The target was a MoaD family protein from a Desulfobacteraceae bacterium, possibly a single domain of it.

Target sequence: MKIRVKGYLTVRKAMNGQASLEIEAEELTVTELLEMLCNRYGEDLRCMIFDPETQGQSQDIKILVNGRHFRHLPEGLDSRLKDGDEVSIFPLMAGG

Starting nanobody, numbered sequentially along the chain: EVQLVESGGGLVQPGGSLRLSCAASGFTFDDFGNAWFRQAPGKEREGVSGINGSGSSTYYADSVKGRFTISSDNAKNTVYLQMNSLRPEDTAVYYCARRLDTNIDDLDDEDALYWGKGTLVTVSS

Predicted complex (target, then binder):
């Protein structure tokens, strides 16, 4: 299956300026996708997406799947992605 | 950084009209839609209207259909809400919100990415 990922603002900068990225995988949850991105782009991205103290998703970003907050998914961040899904990552209140 | 600034609120008599504006900075309209929400005193915030980035798709809450019109001017990064035939129950603080450019068949504030400070609309005799 193919998943499109879009990072915005400071997240895009942490993804080496790539506006869009396509990920091919057989089976992938939202969390597993986020970990793949962090492994690919390094610690700058990891610190934006995950809180280093709790290891949970950071409150400083918003993650949307097909334009909807991930809470609308049946298992939230543990939900499986489907072919053609788009995951968007936004920094919240970056700079104030 | 993203800023949304609403303007155009004020006091108006029932049956009157107002035009709200929402000026956006930090983003273009390419990948983003816009929505208006409102919150009356003592009530929960509710979705009013939405528009996609190109302006080709619009949404209206049932309570405002036929009276309110949303539009956009991408050259000015501005979204408008024309409010006609205003009623006392339209009294609220109106908020502009930015959301991703998707199907607009409902307005859930959890899908909003950025919010303006709001502009007060009072409809009273």
């Amino acid at each position: 299956m193919k998943i499109r990922v879009k990072g915005y603002l400071t997240v895009r900068k942490a993804m080496n300026g790539q506006a869009s990225l396509e990920i091919e995988a057989e089976e992938l949850t939202v969390t597993e996708l986020l970990e793949m991105l962090c492994n690919r782009y390094g610690e700058d991205l990891r610190c934006m997406i995950f809180d280093p103290e709790t290891q949970g998703q950071s409150q400083d970003i918003k993650i949307l799947v097909n334009g909807r907050h991930f809470r609308h998914l049946p298992e939230g961040l543990d939900s499986r992605l489907k072919d053609g899904d788009e995951v968007s990552i936004f920094p919240l209140m970056a700079g104030g | 950084e993203v800023q949304l600034v609403e303007s155009g609120g004020g006091l108006v008599q029932p049956g009157g009209s107002l035009r709200l504006s929402c000026a956006a900075s930090g983003f273009t309209f390419d990948d983003f839609g816009n929505a208006w929400f409102r919150q009356a005193p003592g009530k929960e915030r509710e979705g009013v209207s939405g528009i996609n980035g190109s302006g080709s798709s619009t949404y209206y809450a049932d309570s405002v259909k036929g009276r309110f019109t949303i539009s956009s001017d991408n050259a000015k990064n501005t979204v408008y809400l024309q409010m006609n035939s205003l009623r006392p129950e339209d009294t609220a603080v109106y908020y502009c919100a930015r959301r991703l450019d998707t199907n607009i068949d409902d307005l859930d504030d959890e899908d909003a990415l950025y919010w303006g400070k709001g502009t007060l609309v009072t409809v009273s005799s």

All structures and effects on binding described here were predicted from computer-built models of the interface, not measured.

## Step 1: L100W

The mutation L100W, in the binder's CDR3 loop, ranked lower than the starting design, which remained the template, the best design so far. Leu100 had packed against the target's Leu64, Gly67 and Phe90. With tryptophan there, no reliable binding pose emerged, perhaps because its double ring was too bulky for this hydrophobic patch.

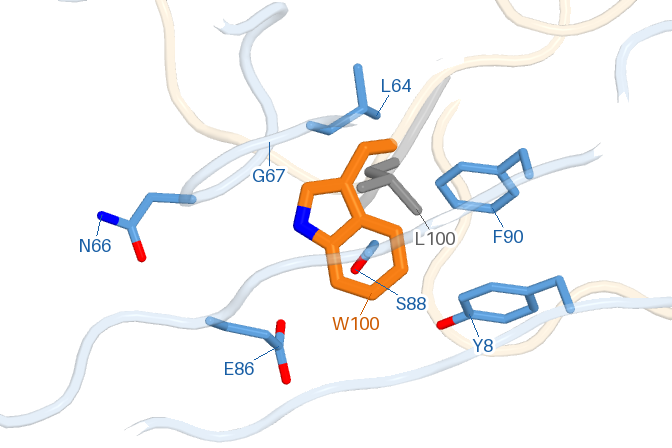
L100W near the target's Leu64, Gly67 and Phe90, with the old side chain in gray, the new one in orange and target residues in blue. Each close-up shows one of several predicted models, with close polar atoms joined by dashes; some don't hold up in repeat predictions, and the text doesn't count them.

## Step 2: T102V

T102V, also in CDR3, left computed binding about the same and was not kept. Threonine and valine both rested against the target's Gly67. They have nearly the same shape, with a methyl replacing a hydroxyl, so the hydroxyl apparently contributed little.

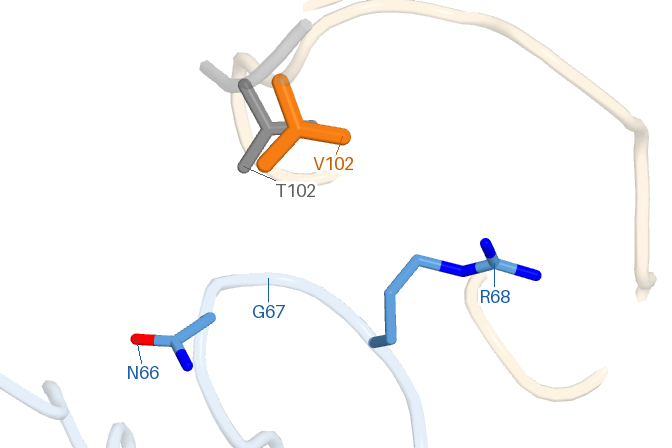
T102V beside the target's Asn66, Gly67 and Arg68.

## Step 3: L100I

With L100I, the design ranked level with the template, which stayed in place. Ile100 covered the target's Leu64, Gly67 and Phe90 just as leucine had, while the binder's Tyr114 picked up a contact with the target's Leu9. The patch seemed to accept either branching pattern in an aliphatic side chain of this size.

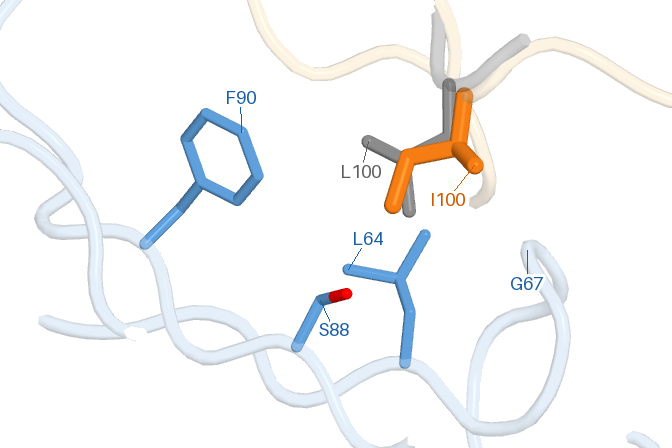
L100I with the target's Leu64, Gly67, Ser88 and Phe90.

## Step 4: D111Y

The CDR3 mutation D111Y was expected to reduce affinity sharply and was discarded. Asp111 had lain against the target's Arg68, formed a salt bridge with it and hydrogen-bonded to the backbone of His69. The tyrosine variant could not be placed on the target with confidence. Lost charge, added bulk or both could have been responsible.

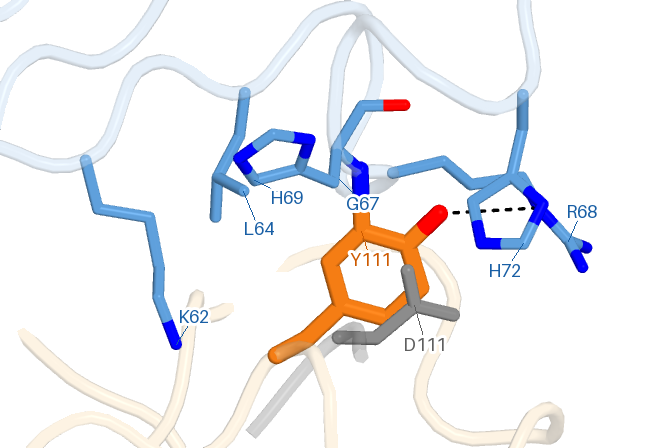
D111Y among the target's Lys62, Arg68, His69 and His72.

## Step 5: E110L

E110L, in CDR3, made no appreciable difference to the ranking and was not adopted. Leu110 kept glutamate's backbone hydrogen bond to the target's Lys62 and its packing against Arg71, and also reached His69. Elsewhere, the binder's Glu1 met the target's Gly96, and Asp111 gained a hydrogen bond to the target's His72. The charge at 110 looked dispensable, though the added contacts brought no net benefit.

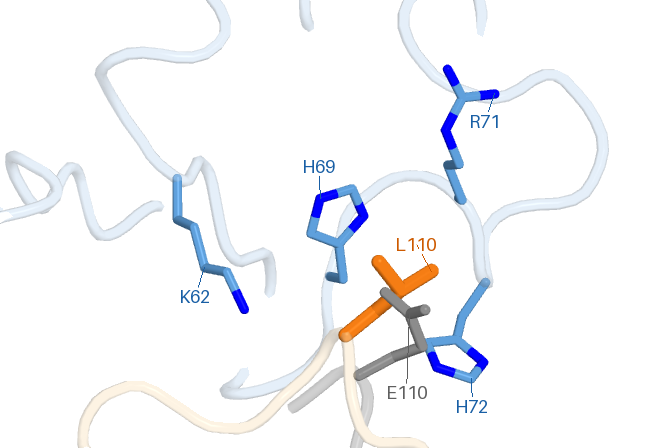
E110L near the target's Lys62, His69 and Arg71.

## Step 6: D111T

Computed binding fell steeply with D111T, so the template was unchanged. The model gave no dependable pose to replace the one in which Asp111 held the target's Arg68 and His69. Because threonine is small and polar, bulk alone was an unlikely explanation for the losses here. A hydroxyl apparently could not stand in for the carboxylate.

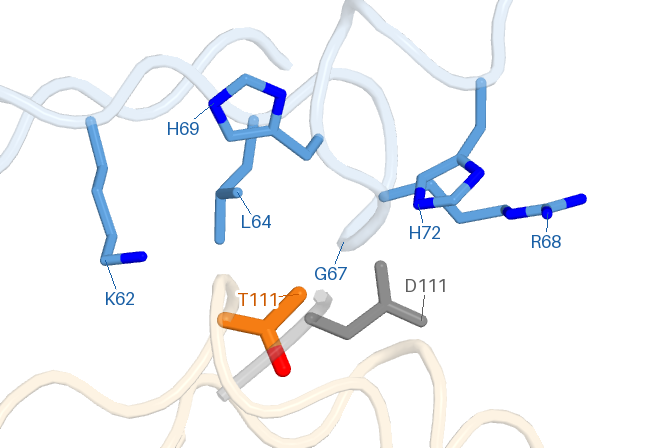
D111T with the target's Gly67, Arg68, His69 and His72.

## Step 7: L113H

L113H, further along CDR3, ranked far lower and was dropped. Leu113 had packed against Lys62, Leu64 and Phe90, all on the target's strands, whereas the histidine variant had no well-defined pose. A flat, polar ring was probably a poor partner for these hydrocarbon surfaces, which include the stem of the lysine.

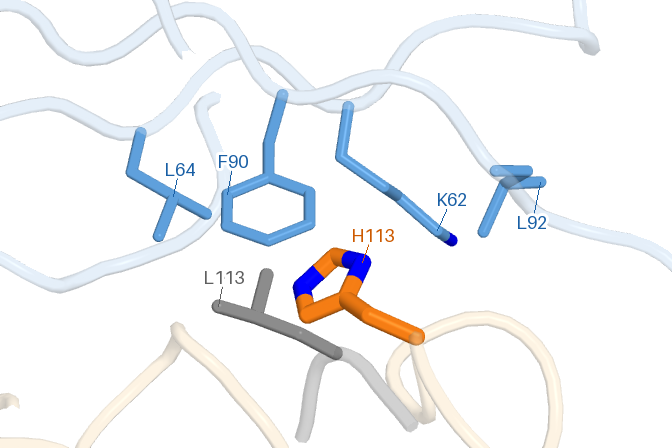
L113H facing the target's Lys62, Leu64 and Phe90.

## Step 8: D111L

The mutation D111L was also expected to reduce affinity greatly and was set aside. Leucine roughly resembles aspartate in shape, but its side chain can neither pair with the target's Arg68 nor accept a hydrogen bond from the His69 backbone. The pose again became uncertain, which pointed to the carboxylate itself as the important feature.

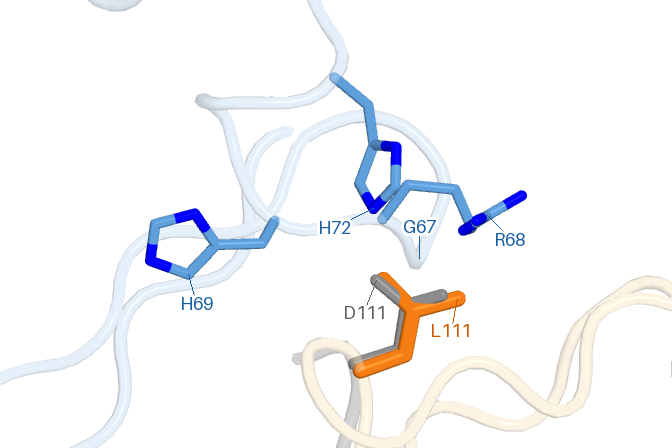
D111L, laid onto the template's pose, near the target's Arg68, His69 and His72.

## Step 9: D106E

After D106E, in CDR3, computed binding held about steady, and the template kept aspartate. Glu106 preserved the salt bridge to the target's Arg68 and also packed against that residue, while the binder's Leu113 lost contact with the target's Lys62. Either acid appeared to serve, plausibly because a flexible arginine can adjust to its partner's length.

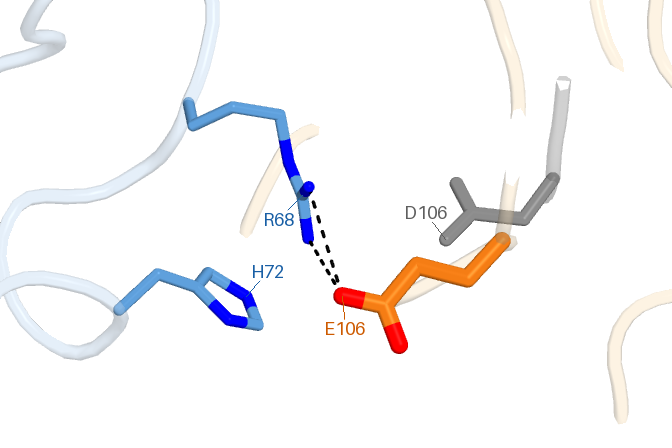
D106E beside the target's Arg68 and His72.

## Step 10: A112F

The CDR3 mutation A112F ranked higher, and this design became the template. Ala112 had made a backbone hydrogen bond to the target's Lys62, which Phe112 only grazed. The binder's Arg99 gained a hydrogen bond to the backbone of the target's Gly67, while Phe32 and Thr102 lost their contacts with the target's Phe90 and Gly67, respectively.

These contacts did not clearly explain the gain. The ring may have acted indirectly, by influencing how CDR3 sat.

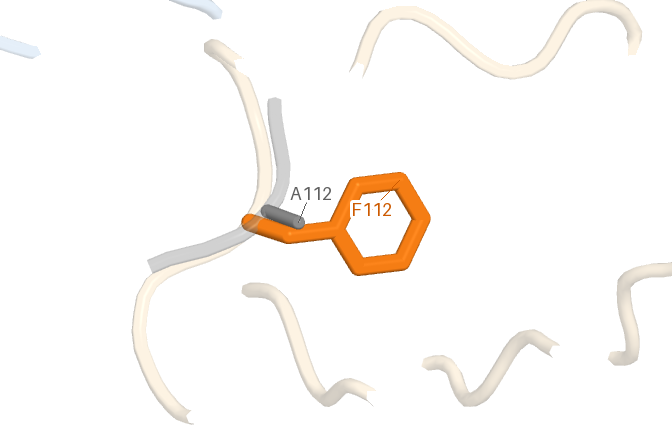
A112F, with no target residue close enough to be drawn.

## Step 11: F29W

Computed binding went down with F29W, in CDR1, and phenylalanine was retained. In the new template, Phe29 packed against the target's Tyr8. Trp29 made no consistent contact, and the binder's Leu100 also came away from the target's Gly67. The larger ring probably could not settle in the same spot, so added hydrophobic area went unused.

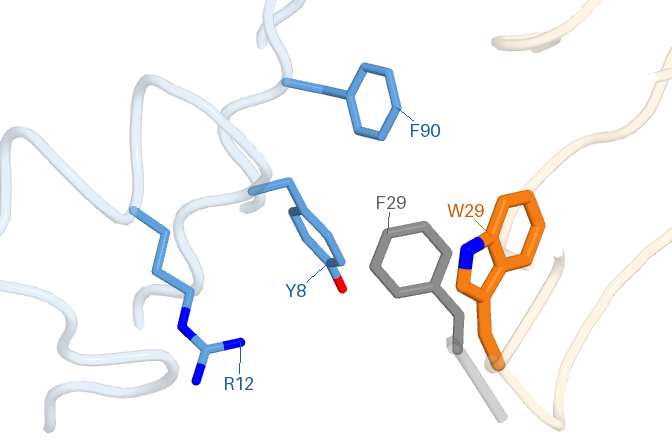
F29W near the target's Tyr8, Arg12 and Phe90.

## Step 12: R99Q

R99Q, in CDR3, was expected to reduce affinity and was not carried forward. Arg99 had sat close to the target's Arg68, a potentially repulsive pairing, but had also hydrogen-bonded to the Gly67 backbone. The shorter, neutral Gln99 merely brushed Gly67. The hydrogen bond seemed to be worth more than relief from the like charge.

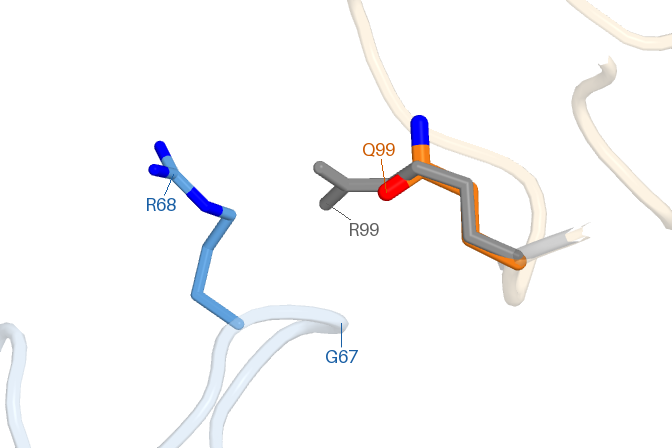
R99Q beside the target's Gly67 and Arg68.

## Step 13: L100Y

The L100Y variant ranked below the template and went no further. Tyr100 still packed on the target's Phe90 and formed a hydrogen bond to Glu86, but gave up leucine's contacts with Leu64 and Gly67. The binder's Phe29 gained a contact with the target's Leu9. Together with the tryptophan and isoleucine results, this suggested that the patch suited compact aliphatic groups better than large rings.

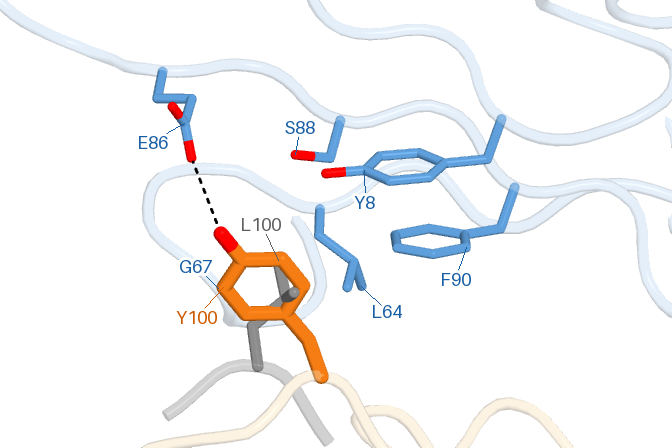
L100Y among the target's Leu64, Gly67, Glu86 and Phe90.

## Step 14: L113M

L113M lowered computed binding, so leucine stayed. In this template Leu113 packed on the target's Leu64 and Phe90, and Met113 touched both as well as Lys62. However, the binder's Leu100 lost its hold on the target's Leu64 and Gly67. Since positions 100 and 113 shared one patch, the longer methionine may have disturbed its partner's fit.

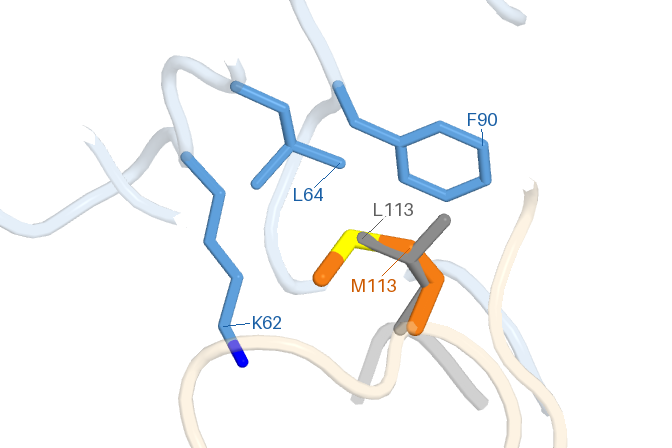
L113M against the target's Lys62, Leu64 and Phe90.

## Step 15: E110I

E110I was expected to enhance affinity and joined A112F in the template. By now Glu110 had a salt bridge to the target's Lys62, along with its backbone hydrogen bond to that residue and packing against His69 and Arg71. Ile110 gave up the salt bridge and kept the rest.

Its β-branched side chain may have packed more snugly or steadied the loop, though the contacts alone did not explain the gain. Leucine had been neutral here on an earlier template, so the difference could have reflected either shape or context.

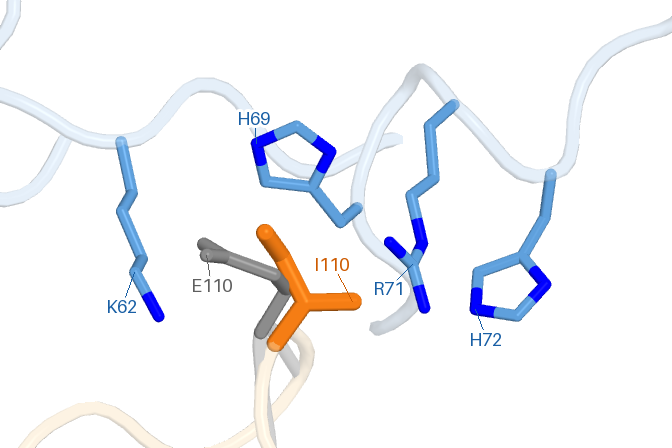
E110I near the target's Lys62, His69, Arg71 and His72.

## Step 16: D111Y

Repeated on the updated template, D111Y again ranked far lower and was rejected. Asp111 now hydrogen-bonded to the target's His72 in addition to engaging Arg68 and the His69 backbone. Tyrosine once more left the pose unresolved. The gains on either side, at 110 and 112, had evidently not made the aspartate expendable.

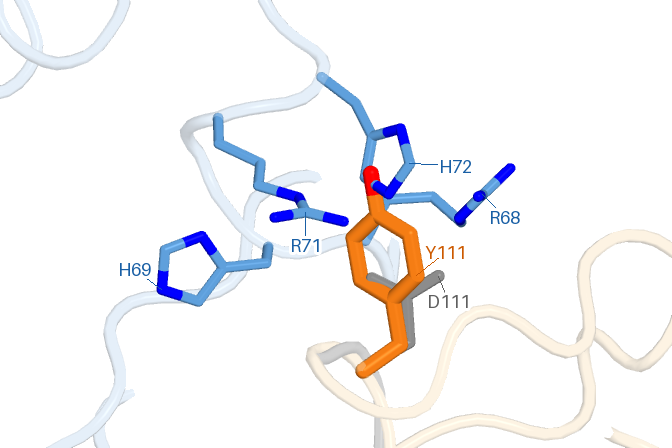
D111Y, laid onto the template's pose, with the target's Arg68, His69, Arg71 and His72.

## Step 17: Y114I

Computed binding went up with Y114I, at the end of CDR3, and the mutation entered the template. Tyr114 had packed on the target's Phe90, whereas Ile114 contacted both Phe90 and Met93. The binder's Leu100 meanwhile traded the target's Phe90 for Tyr8. A smaller, wholly nonpolar side chain probably fitted better against the ring of Phe90 and the hydrophobic Met93.

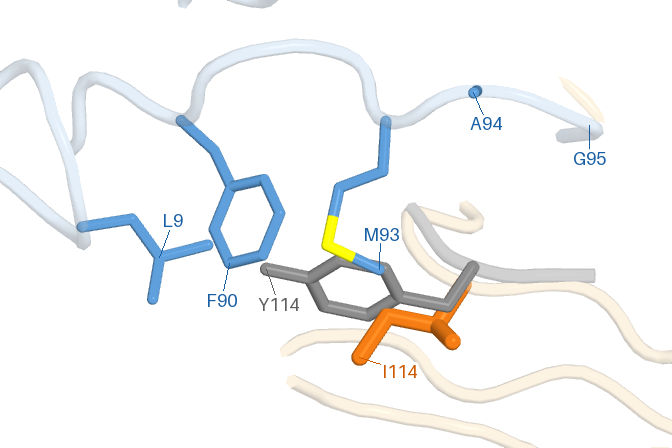
Y114I near the target's Leu9, Phe90 and Met93.

## Step 18: D101R

The CDR3 mutation D101R was expected to reduce affinity and was left out. Asp101 had made no lasting contact with the target. Arg101 reached the target's Gly67 and Arg68, but placed a positive charge beside the latter, and the binder's Leu100 lost its packing on the target's Leu64 and Gly67. Repulsion and disturbed packing likely outweighed the new contacts.

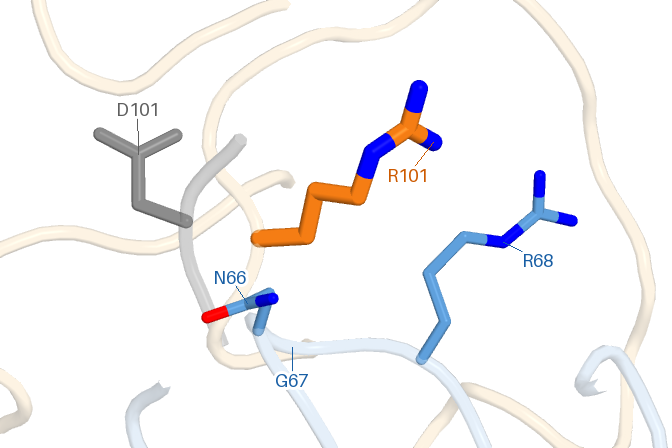
D101R beside the target's Asn66, Gly67 and Arg68.

## Step 19: R99E

R99E ranked lower, and the template kept arginine. An acid might have attracted the target's Arg68, but Glu99 formed no stable contact, and the hydrogen bond to the Gly67 backbone disappeared. The binder's Thr102 regained its contact with Gly67, while Leu100 lost the target's Leu64. As with glutamine, the result suggested that arginine's reach and hydrogen bonding mattered more than the nearby like charge.

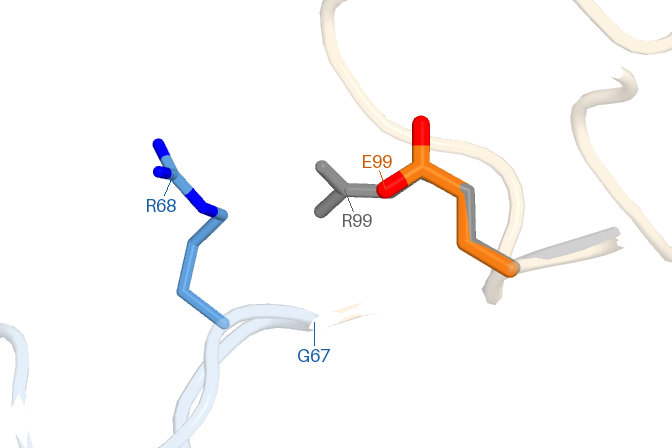
R99E near the target's Gly67 and Arg68.

## The resulting design

The best design carried A112F, E110I and Y114I and ranked far higher than the starting nanobody. Its interface was modelled with confidence, and in it Phe112 showed the backbone hydrogen bond to the target's Lys62 that alanine had originally made.

Final sequence: EVQLVESGGGLVQPGGSLRLSCAASGFTFDDFGNAWFRQAPGKEREGVSGINGSGSSTYYADSVKGRFTISSDNAKNTVYLQMNSLRPEDTAVYYCARRLDTNIDDLDDIDFLIWGKGTLVTVSS

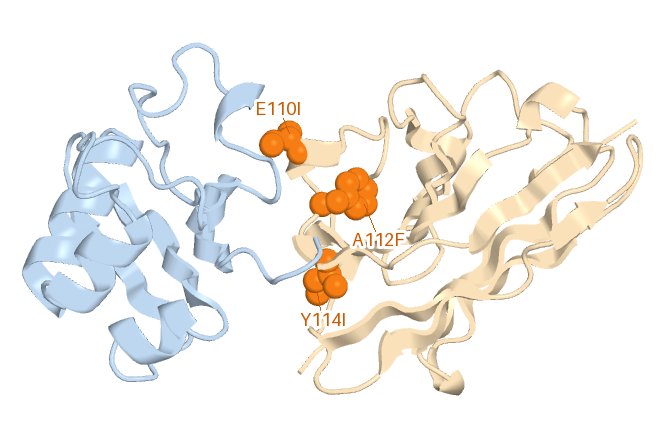
The whole final complex, with the target in pale blue, the binder in pale orange and the side chains that differ from the start as orange spheres.

## What the predictions favored

The predictions favored acids facing the target's basic stretch from Arg68 to His72. The binder's Asp111 was central, engaging Arg68, the His69 backbone and His72, and tyrosine, threonine and leucine each sharply reduced computed binding there. Position 106 accepted either acid opposite Arg68. Asp108, never varied, engaged Arg71 and His72.

On the target's hydrophobic surface of Tyr8, Leu64, Phe90 and Met93, the models preferred branched aliphatic side chains: leucine or isoleucine at binder position 100, leucine at 113 and isoleucine at 114. The binder's Phe29 and Phe32 added packing on Tyr8 and Phe90, respectively. Isoleucine was favored at 110, against the target's His69 and Arg71, and phenylalanine at 112, for less clear reasons. Both bonded to Lys62 through the backbone.

The predictions argued against large rings at 100, tryptophan at 29, histidine or methionine at 113, and a new positive charge at 101 beside the target's Arg68. They nevertheless favored keeping the binder's Arg99, whose hydrogen bond to the target's Gly67 appeared to justify its place near that same charge.